User: What is the target, and where does the binder sit?

Target: MSDAQKPERTRPRFAPKEPIELDPPQSTPISREFLAQCNGAEGSQQGNRLLIAIRGKVFDVTRNQDAYGPGKGYNIFCGSEASRALALTSLERKDVEGDLEGKLDDLTPEQIQTLVDWETFFGYRYNVVGLLEGSAFL

Starting binder: QEDEAMIEDFRAMFEMFAGRSDDESILKAFRFFLAFMEGSPLYAKARRVLERMEENPGRALEIFREFLREV

A model of the two together, with the target as the first chain:
């Protein structure tokens, strides 16, 4: 019997058309101090890395310099826990500064779903290189 | 090639908001995405779309859906 009657597999939401091969996710503890150095800043000891924490998972976005590199529109998330900013769809510095990860109580269900969608989007595209120490999301 | 990968990322990002019924949320999302689009083939068109939304905020969802059909 031919395979013509089997349903086609649907691509998961937000997955790229061409799957991206990723390393196995890592559980290495990453301090907030180390994360903060990973924003592409010239002269930083970790300036070759662009890292973003989303719900406590630390994603390495270094391969996408056009979006996340120094001077680019999304660089503001690098070196930070970006969950609140992503949930709010915000490029405002106040939404990425400080220890904001535990302050999601004022968010709507749609804003929380937006955060989950971003985490899924990142999960298809970027390696998880560690877990943010002391994160309330974990 | 590189442009194609960026456009596919835009489509995935727009998909996050395609089910929204709220003009304000759509307008905010489009401003957010414009920062990602700078330097892409879509930027000039996206900027004009945003201008339409800013001029007609109560129609942002309608304008967004029109844009999605074009990309």

Expert: The target is a cytochrome b5-like heme/steroid binding domain protein from an ascomycete fungus. The site centres on its aromatic residues F14, Y74, W118 and F121, bordered by polar and charged groups. The 71-residue minibinder covers it with helices 1 and 2. Every structure and binding outcome here is computed, not measured.

Each mutant is compared with the parent, the best design so far.

User: Binder M16, in helix 1, rests against target F14, D117, W118 and F121. Give me a call on M16Y: keep, cut or indifferent?

Expert: Cut; predicted binding worsens sharply. Tyrosine hydrogen-bonds to target D117 and touches R13 and F14, but leaves W118 and F121, and the binder shifts. A rigid ring probably cannot fit where flexible methionine does.

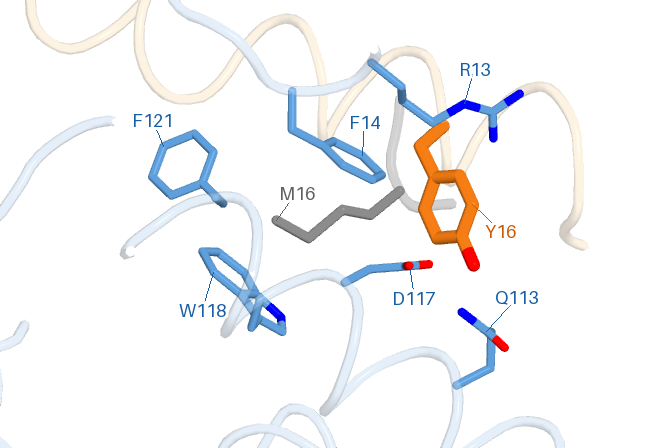
M16Y near target F14, D117, W118 and F121, with the old side chain gray, the new one orange and target residues blue. Throughout, dashed lines are the polar contacts of just the one model drawn; the text follows the consensus of the predictions, so the two can differ.

User: Binder F36, in helix 2, lies against target A67 and Y74. What is the expected outcome of F36Y?

Expert: Binding likely improves, and this becomes the parent. The ring keeps both contacts and adds a hydrogen bond to target N64, which may explain its advantage over phenylalanine.

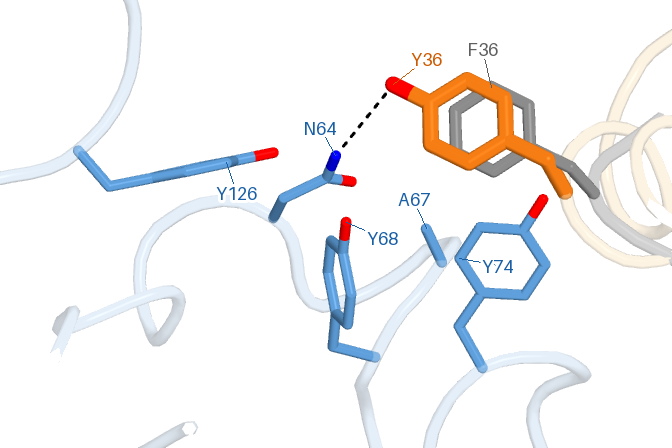
F36Y near target N64, A67 and Y74.

User: Next are E15R and Y36A together. Binder E15, in helix 1, touches target F14 and makes a backbone hydrogen bond with R13; Y36 has the contacts you just described. Would this mutant bind better or worse?

Expert: Better, by prediction, so both changes carry forward. R15 keeps only the backbone bond and A36 touches only target Y74, while binder M13 gains contact with Y74. Less bulk may let the helices settle, but this pair cannot assign credit.

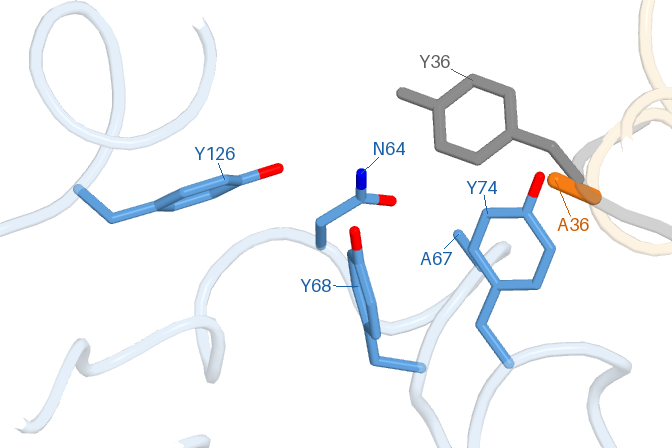
Y36A near target N64, A67 and Y74.

User: Binder R20, in a loop, forms a salt bridge with target E110 and a hydrogen bond with T114. Binder F32, in helix 2, nestles among target Y74, F77, T89, S90, L91 and W118. Does R20K with F32E strengthen or weaken binding?

Expert: It is predicted to weaken it greatly, and no reliable placement emerges. Burying a carboxylate in a largely nonpolar pocket is a plausible cause, though lysine may contribute.

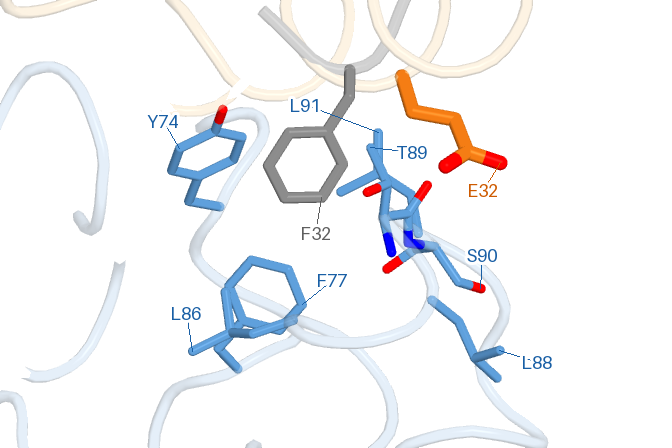
F32E laid onto the parent's pose, near target Y74, F77 and L91.

User: And F32Y alone, in that same pocket: keep, cut or indifferent?

Expert: Cut; predicted binding worsens. Tyrosine retains the same neighbours and the backbone hydrogen bond to target Y74, so contacts don't explain it. Perhaps the hydroxyl is costly to bury.

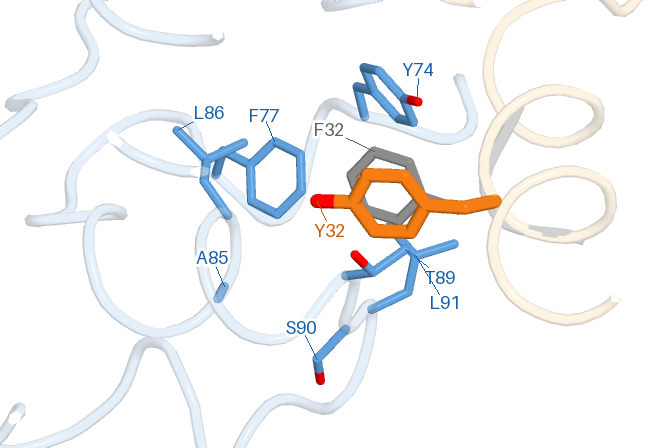
F32Y among target Y74, F77, L86 and L91.

User: In helix 1, binder A12 touches target F14 and F121, and binder F17 touches T89. What do you expect from A12M with F17H?

Expert: Binding is likely impaired. M12 finds no new partners, H17 hydrogen-bonds to target T89, and binder M13 loses target Y74. Crowding at 12 or added polarity at 17 could be responsible.

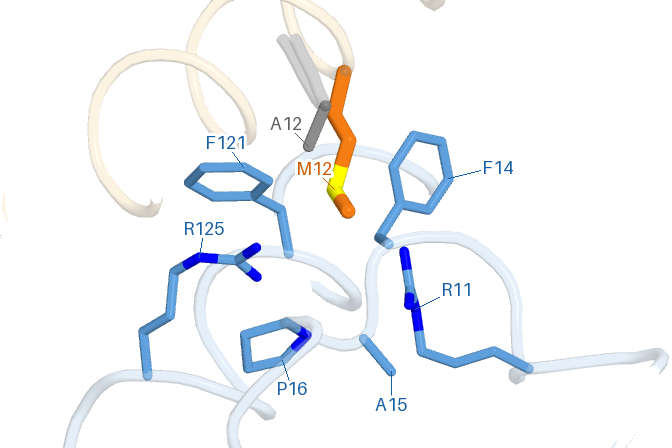
A12M beside target F14 and F121.

User: Binder K28, in helix 2, hydrogen-bonds to the backbone of target L88, while F17 leans on T89. Is F17L with K28L better or worse?

Expert: Much worse, in the prediction. L17 only grazes target T89 and T114; L28 touches T89 but cannot make lysine's hydrogen bond. Either loss could loosen the hold on this target loop.

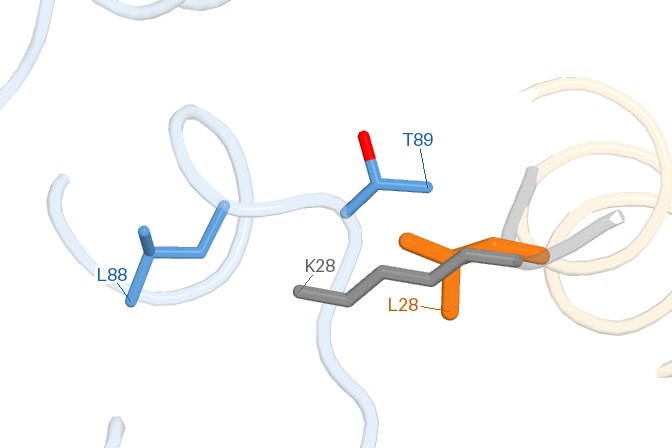
K28L beside target L88 and T89.

User: Back to binder R20, paired with target E110 and T114, and F32 in its pocket. Does R20Y with F32L strengthen or weaken binding?

Expert: It is predicted to weaken it. Y20 still meets both target residues but loses the salt bridge. L32 keeps target Y74, T89 and W118 but misses F77, S90 and L91. An underfilled pocket and the lost charge are both suspects.

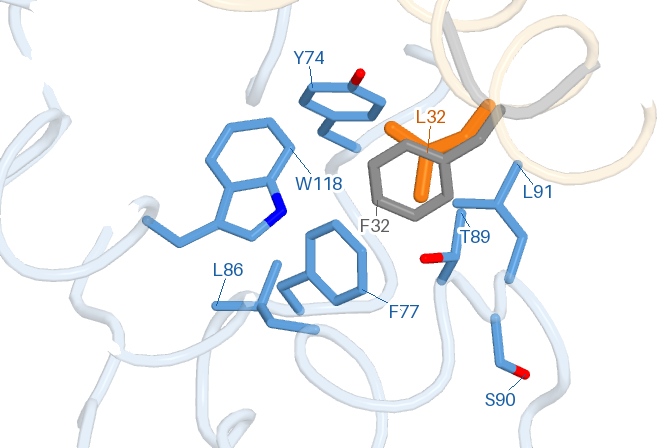
F32L among target Y74, F77, L91 and W118.

User: Binder F17 contacts target T89, and F33, in helix 2, just brushes Y74. Keep or cut F17R with F33L?

Expert: Cut; modelled binding drops. R17 touches and hydrogen-bonds to target T89, and L33 reaches W118, though binder M13 loses Y74. These contacts offer no clear explanation.

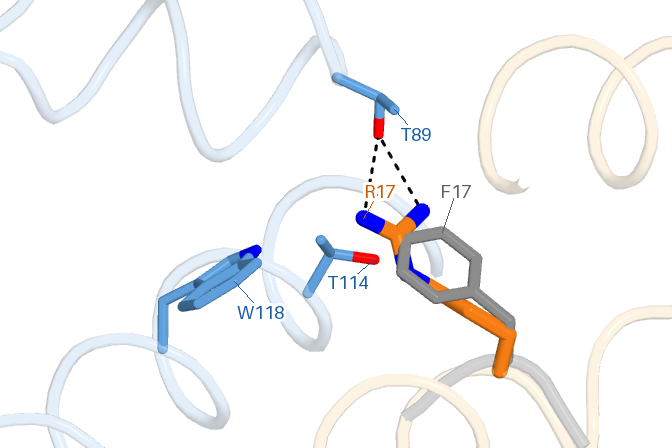
F17R near target T89, T114 and W118.

User: Binder G39, in a loop, has no lasting target contact. What is expected of G39D?

Expert: Binding is likely comparable, so the parent stays. Aspartate forms a salt bridge with target K72 but also sits against the negative D66, and the effects may cancel.

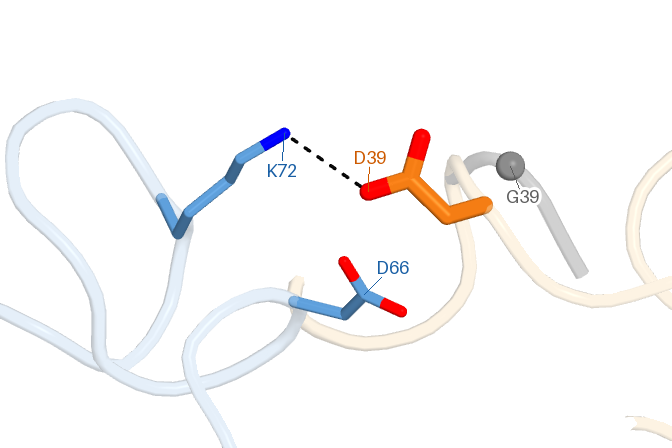
G39D near target D66 and K72.

User: Binder A12 sits against target F14 and F121, and A36 against Y74. Would A12S with A36Y bind better or worse?

Expert: Worse, by prediction. S12 adds a hydrogen bond to target R125, and Y36 regains N64 and A67, while binder M13 loses Y74. New hydrogen bonds may not repay their cost in crowding or displaced water.

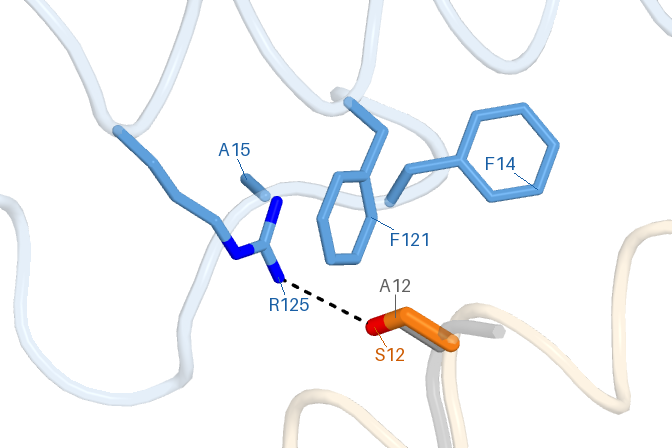
A12S near target F14, F121 and R125.

User: Binder A35, in helix 2, touches target G73 and Y74, and F17 touches T89. Does F17L with A35S strengthen or weaken binding?

Expert: It is predicted to weaken it. L17 has no stable contact, and S35 only skims target G73, Y74 and L91. Looser packing at either position could account for it.

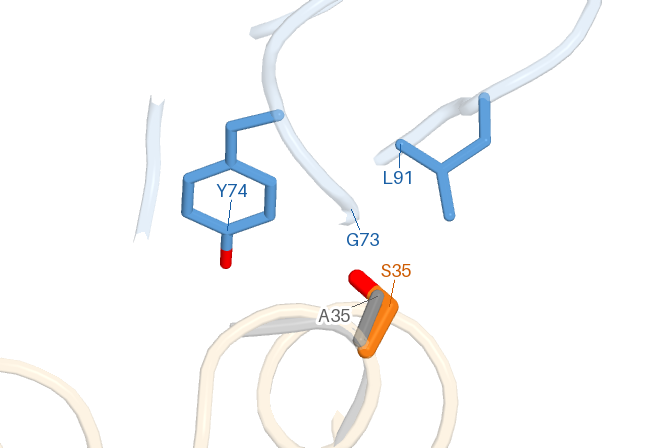
A35S near target G73, Y74 and L91.

User: Binder E8, in helix 1, forms a salt bridge with target R11 and touches K17. Binder F33 hardly reaches Y74. Your call on E8D with F33V?

Expert: Keep; predicted binding improves, making this the parent. D8 retains the salt bridge and hydrogen-bonds to the backbone of target K17. V33 remains marginal, while binder F32 gains target L86 and M13 loses Y74. The shorter acid or a better-seated F32 could be helping.

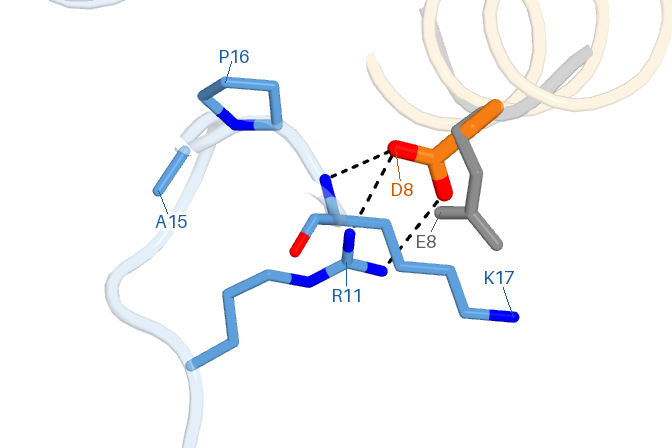
E8D near target R11 and K17.

User: Binder M13, in helix 1, lies on target W118 and F121. What should I expect from M13Q?

Expert: Likely comparable binding, so M13 stays. Glutamine keeps both contacts, suggesting that similar length and flexibility suffice here.

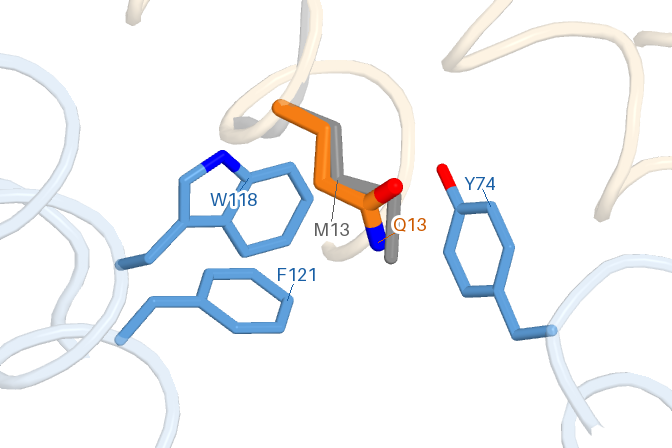
M13Q beside target W118 and F121.

User: Now combine M13Q with K28R, where lysine bonds to the backbone of target L88. Better or worse?

Expert: Neither; predicted binding is about the same, and the parent stands. Q13 packs as before, and R28 hydrogen-bonds to the target backbone at L88 and T89. Either basic residue seems adequate.

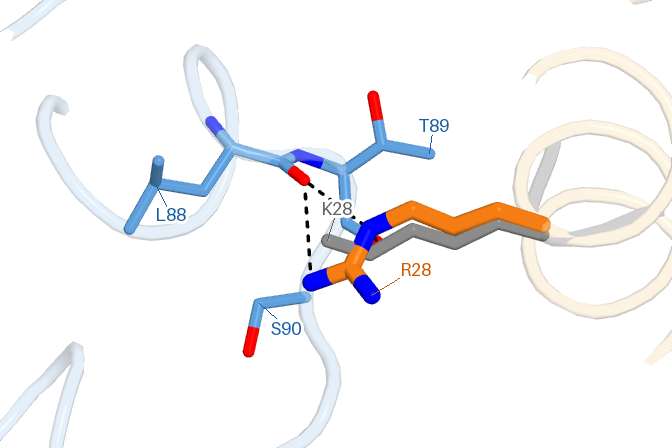
K28R near target L88, T89 and S90.

User: Binder A36 touches target Y74. Does A36Y alone strengthen or weaken binding?

Expert: It is predicted to weaken it, despite again reaching target A67 and bonding to N64. Tyrosine beats phenylalanine in the starting design but loses to alanine here. Perhaps the hydroxyl only partly offsets the cost of a bulky ring.

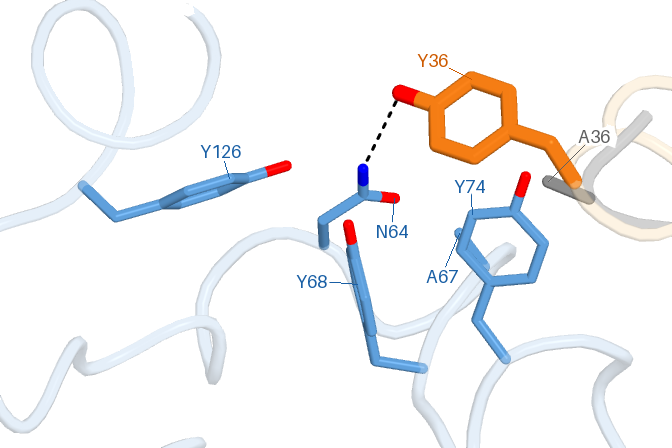
A36Y near target N64, A67 and Y74.

User: Which design is best overall, and what does this target want?

Expert: The best carries E8D, E15R, F33V and F36A. Its modelled interface is confident, and its predicted binding is far better than the start's.

Final binder: QEDEAMIDDFRAMFRMFAGRSDDESILKAFRFVLAAMEGSPLYAKARRVLERMEENPGRALEIFREFLREV

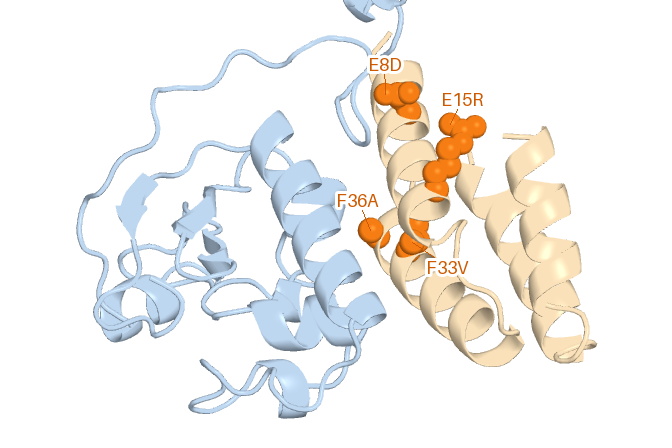
The final complex, target pale blue and binder pale orange, with changed side chains as orange spheres.

The predictions favor phenylalanine at binder position 32, filling the pocket by target Y74, F77 and L91, and methionine at 16, against F14, W118 and F121. Position 36 does best with alanine, while 13 accepts methionine or glutamine.

Around that core, they favor acids at 8 and 9 facing target R11 and R125, arginine at 20 facing E110, and lysine or arginine at 28 for the L88 backbone. Binder A12, F17 and A35 look worth keeping, though these, like 8 and 20, are tested only in paired changes, and 9 is never varied.

They disfavor tyrosine at 16, a ring at 36, and polar or smaller replacements at 32. An extra hydrogen bond alone does not assure better predicted binding.